A threonine that offers hydrogen bonds from both its side chain and its backbone, beside a greasy leucine, distinguishes this site on the target, a putative mobile element protein from Streptomyces.

Target sequence: MSMSTFQVTMSGAAPKHRFLTTAAAVDDGAVMRLAVAGEIPVGVTDGTDLANGEEFTFSVSGRAVWEVEAGEGIDPGNMVRCGTLGKAFVCDPGDLYAVGMALDDAASAGTVIRVAPLRTVGMGGMAGTAPTINNVASPFASLTAAADAHNALLAALRTRGVIAGT

Starting minibinder, 76 residues: SEKELLIENILSMNDEYLGLMRKKGFKVDPERYRRRLERRLREALAGVGPNAVSDRTEAEAMEVLAEVVMEALDAN

Here is the predicted structure of the unmutated complex.
């Protein structure tokens, strides 16, 4: 008989009601940590703070809603993402990193709200809207033109979240 | 505080990454790189209030982590 719960160890501390993500594959000796902005969480801390190195039982099943601390003002019906220190932040409905919909109001940071998790499979893809980058009609006119084209491509890739930097 | 929580969690991520490198046979002194990382994190975050961590602050700390991990890789 298989179980939907796992014994996991904390890497770093996590306050109660924060998004958690896995640092390794979930199995015996699985490690979890506080999520950071832009990460995809697998769950939340319950009403108890977890210390670095603390062992606990994590459940992947049966959770209808997540209870998570808001990092800013949130209205019911807003889509939220994982943000700073594993708190919930408002995001655009089509945001690649959207993780659920807020069910409660948070007037400001600090309020614990219910979040209905998105139940979609295969959330992959690139961030944002595709920028326009046109083909060059002929060979590059100069090394300066080539550098400009290269930098425009890098900027487009940064806009889509494929690469970091400036 | 939020700043100390961030630093602790970044240090824990570093420990994980260097641990994986050692499992793969890289020769790395994890204590040396942990101290380097903590020093750089505290320098980078010196102007950040103890409970004023933002997404940008967090992203900057993650960049410092990436730099230190890459230095450990480049030393091999």
């Amino acid at each position: 008989m298989s179980m939907s719960t796992f014994q996991v160890t904390m890497s770093g501390a996590a306050p109660k009601h924060r998004f958690l993500t896995t640092a390794a594959a979930v199995d015996d000796g699985a490690v979890m940590r506080l999520a950071v902005a832009g990460e995809i969480p697998v769950g939340v801390t319950d009403g108890t703070d977890l210390a670095n190195g603390e062992e606990f039982t994590f459940s992947v099943s049966g959770r209808a809603v997540w209870e998570v601390e808001a990092g800013e003002g949130i209205d019911p019906g807003n889509m939220v993402r994982c943000g700073t220190l594993g708190k919930a932040f408002v995001c655009d409905p089509g945001d690649l990193y959207a993780v659920g919909m807020a069910l409660d109001d948070a007037a400001s940071a600090g309020t614990v709200i219910r979040v209905a998790p998105l139940r979609t499979v295969g959330m992959g893809g690139m961030a944002g809207t595709a920028p326009t980058i046109n083909n060059v009609a002929s060979p590059f006119a100069s090394l300066t033109a080539a550098a400009d084209a290269h930098n425009a491509l890098l900027a487009a890739l940064r806009t889509r979240g494929v690469i970091a930097g400036t | 505080s939020e700043k100390e929580l961030l630093i602790e969690n970044i240090l824990s991520m570093n420990d994980e990454y260097l641990g994986l490198m050692r499992k793969k046979g890289f020769k790395v002194d994890p204590e040396r790189y942990r101290r380097r990382l903590e020093r750089r994190l505290r320098e980078a975050l010196a102007g950040v209030g103890p409970n004023a961590v933002s997404d940008r602050t967090e992203a900057e700390a993650m960049e410092v982590l990436a730099e230190v991990v890459m230095e450990a890789l480049d030393a091999n």

All structures and binding effects here are computed predictions, not laboratory results. Each candidate mutates the baseline, the best binder so far.

Problem: In the binder's first helix, leucine 5 changes to asparagine, asparagine 9 to serine, serine 12 to threonine and methionine 13 to alanine. The original residues touch target Gly12, Ala13, Pro15, Arg33 and Leu34. Would this be a step backward?

Solution: Yes, predicted binding worsens sharply, and no reliable pose emerges. Lost hydrophobic packing may contribute, but no mutation is tested alone.

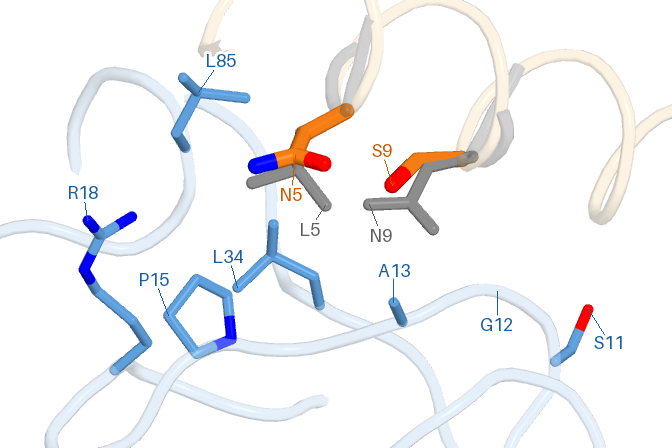
Leucine 5 to asparagine and asparagine 9 to serine are overlaid on the baseline pose, old side chains gray, new ones orange, and target residues, including Ala13 and Leu34, blue. In every panel, a dashed line is a polar contact in that particular model; some don't hold up in repeat predictions, and the text doesn't count them.

Problem: Binder Asp55, in the third helix, touches target Ala37, forms a salt bridge with Arg81 and hydrogen-bonds to Thr84. Does aspartate 55 to threonine compromise binding?

Solution: No, predicted binding is intact, though the baseline stays. Thr55 still hydrogen-bonds to target Thr84 through its backbone and side chain, suggesting that the lost salt bridge is dispensable.

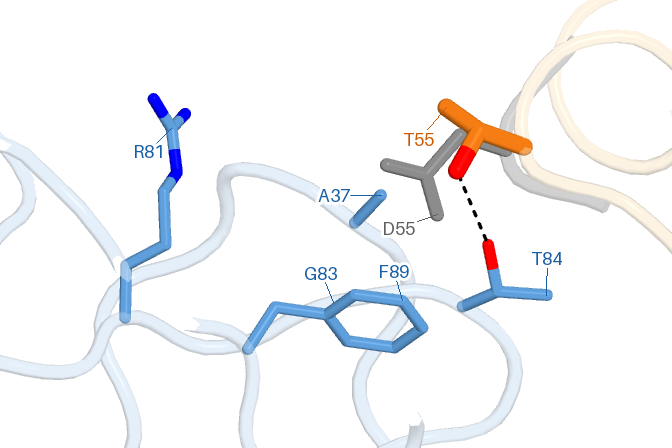
Aspartate 55 to threonine appears with target Ala37, Arg81 and Thr84.

Problem: Binder Val53, in a loop, rests against target Thr84 and Leu85. Is the valine 53 to glutamine candidate worth synthesizing for tighter binding?

Solution: No, it is predicted to bind far worse and cannot be placed confidently. A long polar side chain may fit this spot poorly.

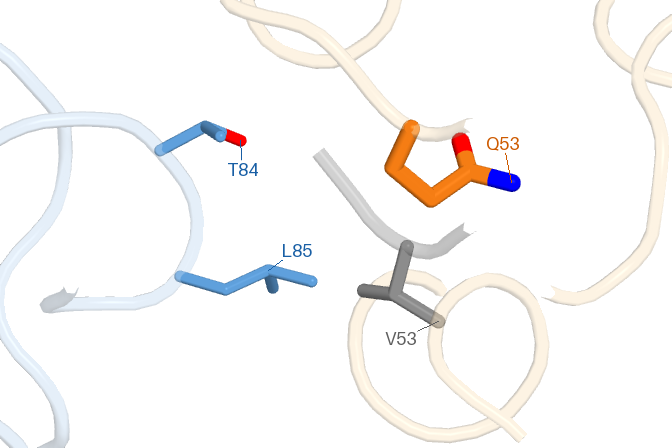
Valine 53 to glutamine appears with target Thr84 and Leu85.

Problem: Binder Asp55 engages target Ala37, Arg81 and Thr84. What does aspartate 55 to tyrosine do to binding?

Solution: It weakens predicted binding. Tyr55 touches Ala37 and its backbone still bonds to Thr84, but the salt bridge and side-chain hydrogen bonds disappear. Since threonine is tolerated, a side-chain bond to Thr84 probably matters, or the ring is too bulky.

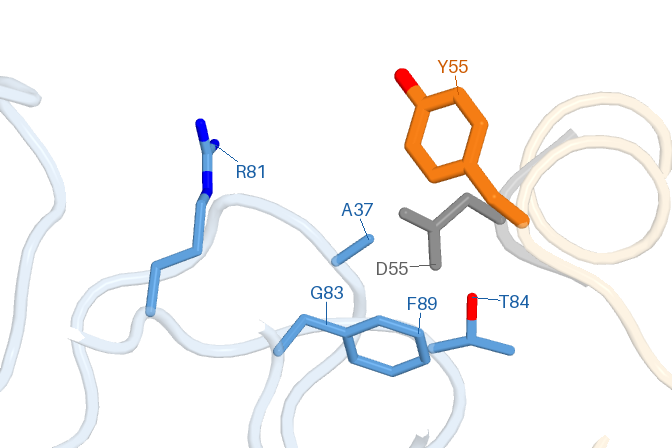
Aspartate 55 to tyrosine appears with target Ala37, Arg81 and Thr84.

Problem: Binder Glu16, in the first helix, hydrogen-bonds to target Ser11. Does glutamate 16 to asparagine weaken or strengthen the association?

Solution: It strengthens the modelled association, and this candidate becomes the baseline. Asn16 bonds instead to the backbone of target Ala24, while binder Leu20 gains packing against Val26. The shorter, neutral side chain may let the helix settle against that target loop.

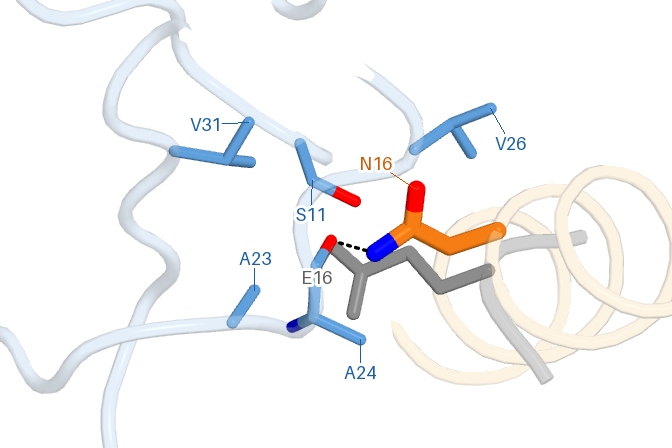
Glutamate 16 to asparagine appears with target Ser11, Ala24 and Val26.

Problem: Binder Glu60, in the third helix, makes no lasting target contact. Would glutamate 60 to arginine be a step backward?

Solution: No, the prediction is more like standing still, and the baseline stays. Arg60 also lacks a steady partner, which may be why reversing the charge matters little.

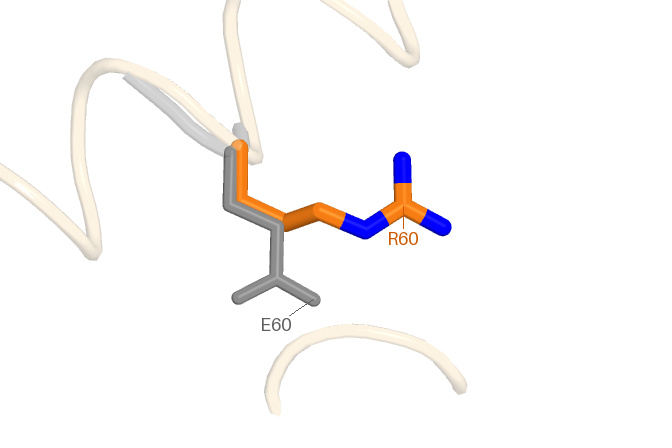
Glutamate 60 to arginine appears with no target residue nearby.

Problem: Methionine 13 changes to isoleucine, leucine 18 to methionine, lysine 23 to glutamate and valine 53 to isoleucine. Binder Met13 touches target Arg33, Lys23 pairs with Asp27, Val53 meets Thr84 and Leu85, and Leu18 has no steady partner. Is binding compromised?

Solution: Yes, predicted binding suffers badly, with no dependable pose. Glu23 might repel target Asp27, although the other mutations could also be responsible.

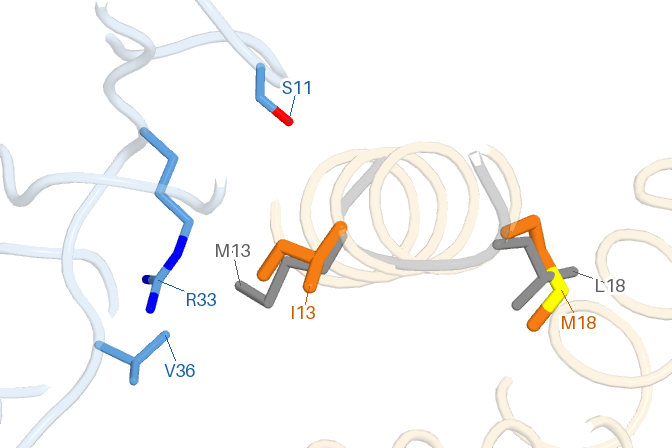
Methionine 13 to isoleucine and leucine 18 to methionine are overlaid on the baseline pose with target Arg33 and Val36.

Problem: Serine 12 changes to arginine, asparagine 16 to glutamate, glycine 19 to alanine and glutamate 58 to aspartate. Binder Ser12 and Gly19 only graze the target, and Asn16 bonds to its Ala24. Third-helix Glu58 lies against target Val36 and Thr84 and hydrogen-bonds to the Ala37 and Leu85 backbones. Is this candidate worth making for tighter binding?

Solution: No, it is expected to bind far worse, and its pose is uncertain. Aspartate may be too short for those backbone bonds, and the favorable Asn16 is gone, but the effects cannot be separated.

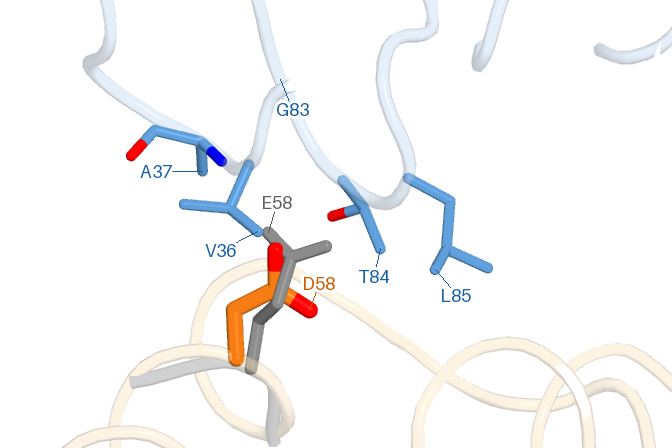
Glutamate 58 to aspartate is overlaid on the baseline pose with target Val36, Ala37 and Leu85.

Problem: Isoleucine 10 changes to threonine, serine 12 to alanine, arginine 36 to glutamate and valine 53 to alanine. Binder Ile10 and second-helix Arg36 lack steady target contacts, Ser12 brushes target Ser11, Gly12 and Asn52, and Val53 leans on Thr84 and Leu85. What happens to binding?

Solution: Predicted binding strengthens, and all four mutations enter the baseline. Both alanines merely skim the target, Thr10 and Glu36 stay unengaged, and binder Leu6 loses its packing against Leu85. The contacts do not explain the gain.

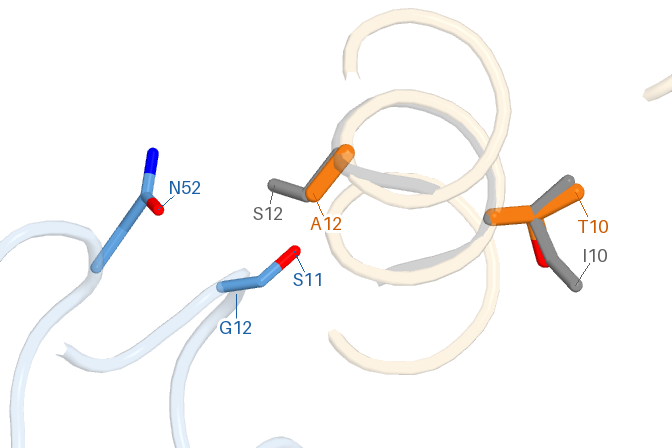
Serine 12 to alanine and isoleucine 10 to threonine appear with target Ser11, Gly12 and Asn52.

Problem: Binder Asn14 and Tyr17, in the first helix, have no steady target partners. Do asparagine 14 to leucine and tyrosine 17 to aspartate together weaken or strengthen the association?

Solution: They strengthen the computed association, and both are carried forward. Neither new residue engages the target, but the pose shifts, suggesting an indirect effect on how the helix sits.

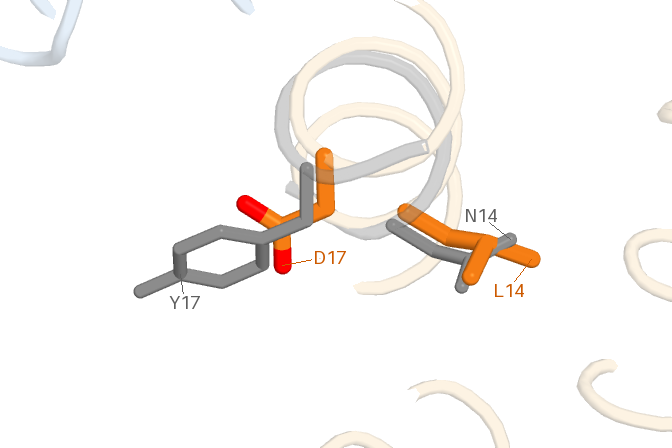
Tyrosine 17 to aspartate and asparagine 14 to leucine appear with no target residue nearby.

Problem: Binder Ala53 lightly brushes target Thr84 and Leu85. Would alanine 53 to valine be a step backward?

Solution: No, predicted binding holds level, and the baseline keeps alanine. Valine restores packing against both residues, while binder Leu5 loses its contact with Leu85, possibly an even trade.

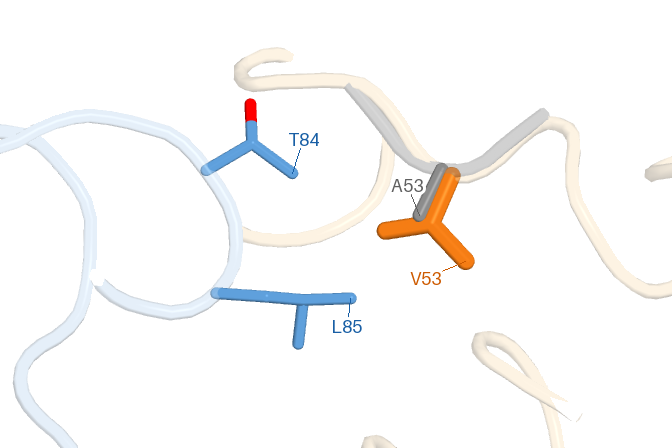
Alanine 53 to valine appears with target Thr84 and Leu85.

Problem: Asparagine 16 changes to glutamate, leucine 20 to phenylalanine, arginine 22 to lysine and alanine 53 to valine. Binder Asn16 and Leu20 hold target Ala24 and Val26, Ala53 grazes Thr84 and Leu85, and Arg22 has no steady partner. Does this compromise binding?

Solution: Yes, predicted binding is weaker. Glu16 returns to target Ser11, Phe20 loses Val26, Lys22 remains unengaged and Val53 regains its packing. Since valine alone is neutral, releasing the target's Ala24 and Val26 loop is the likely cost.

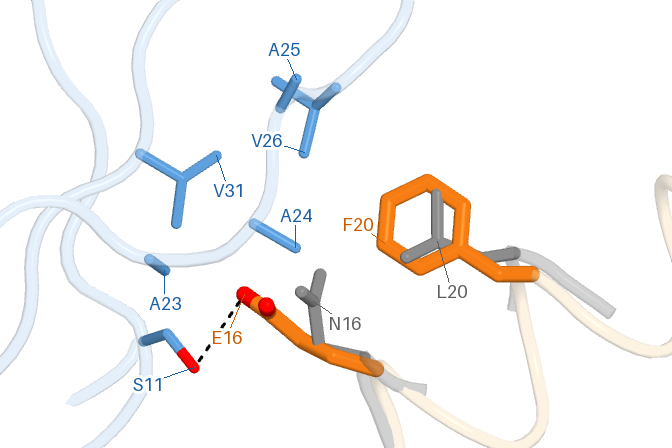
Asparagine 16 to glutamate and leucine 20 to phenylalanine appear with target Ser11, Ala24 and Val26.

Problem: Binder Asp55 and Glu58 together grip target Val36, Ala37, Arg81, Thr84 and Leu85. Is a candidate combining aspartate 55 to serine with glutamate 58 to proline worth synthesizing for tighter binding?

Solution: No, predicted binding is far poorer, with no trustworthy pose. Both carboxylates vanish, probably dismantling the hydrogen-bond network, and proline may also distort the helix.

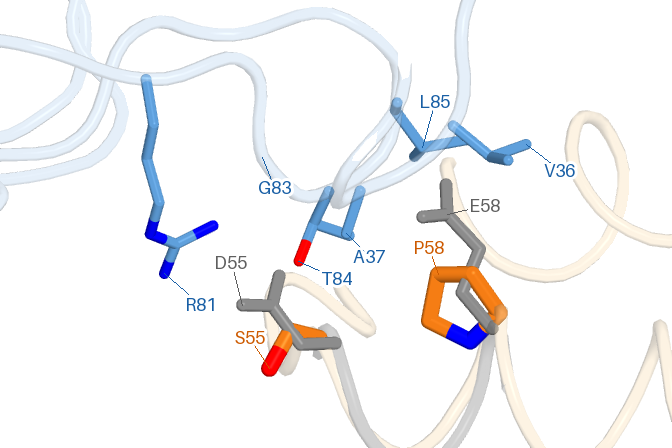
Glutamate 58 to proline and aspartate 55 to serine are overlaid on the baseline pose with target Ala37, Arg81 and Thr84.

Problem: Binder Glu2, in the first helix, touches target Leu85 and pairs with Lys87, while Asp55 engages Ala37, Arg81 and Thr84. What do glutamate 2 to tryptophan and aspartate 55 to asparagine do to binding?

Solution: They greatly weaken predicted binding and leave the pose unresolved. Removing acidic partners for both Lys87 and Arg81 may be too costly, or tryptophan may not fit.

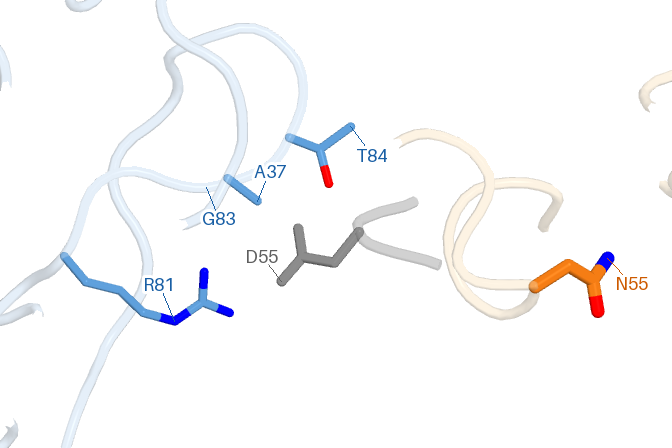
Aspartate 55 to asparagine is overlaid on the baseline pose with target Arg81 and Thr84.

Problem: Binder Asn9 touches target Gly12 and bonds to the Ala13 backbone, while Asp55 holds Ala37, Arg81 and Thr84. Do asparagine 9 to glutamine and aspartate 55 to tyrosine weaken or strengthen the association?

Solution: They weaken the modelled association severely. Gln9 switches to target Leu34, binder Leu5 loses Ala13, and Tyr55 again keeps only its Ala37 packing and backbone bond to Thr84. Tyrosine alone hurts an earlier baseline less, so the longer Gln9 probably adds to the damage.

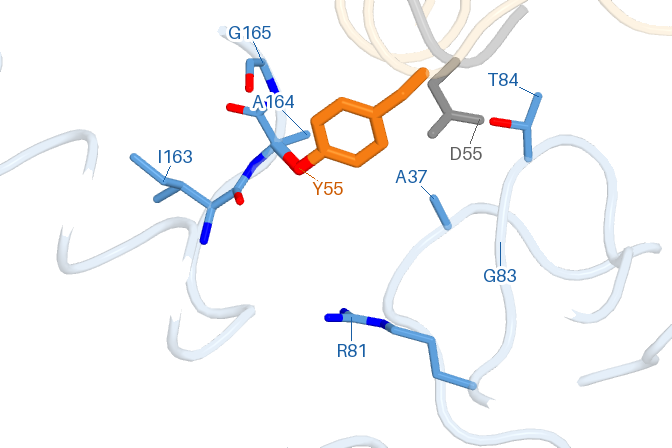
Aspartate 55 to tyrosine appears with target Ala37, Arg81 and Thr84.

The best design, predicted to bind far better than the start, carries Thr10, Ala12, Leu14, Asn16, Asp17, Glu36 and Ala53: SEKELLIENTLAMLDNDLGLMRKKGFKVDPERYRRELERRLREALAGVGPNAASDRTEAEAMEVLAEVVMEALDAN

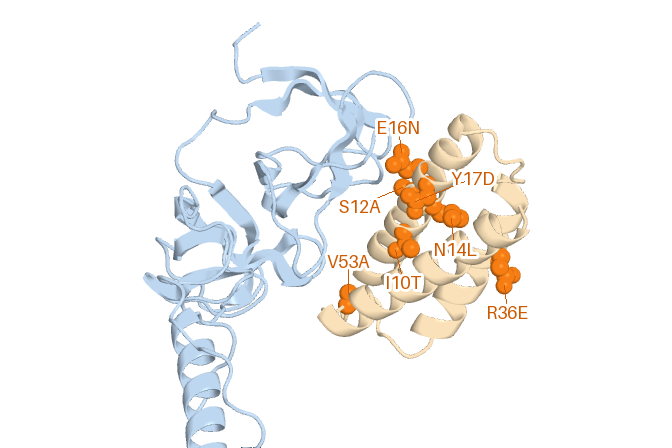
The final complex shows the target in pale blue and the binder in pale orange, with mutated side chains as orange spheres.

The predictions favor a first helix that offers hydrophobic Leu5, Met13 and Leu20 for packing, with short amides at 9 and 16 bonding to the backbones of target Ala13 and Ala24. Binder Glu2 and Lys23 complement the charges of target Lys87 and Asp27. Around target Thr84, the predictions favor keeping Glu58 and a compact hydrogen-bonding residue, aspartate or threonine, at 55, with small nonpolar alanine or valine at 53.

They disfavor glutamine at 53, tyrosine at 55 and glutamate at 16. Replacing binder Glu2, Leu5, Asn9, Met13, Leu20, Lys23 or Glu58 also looks risky, although that evidence comes only from combined mutations.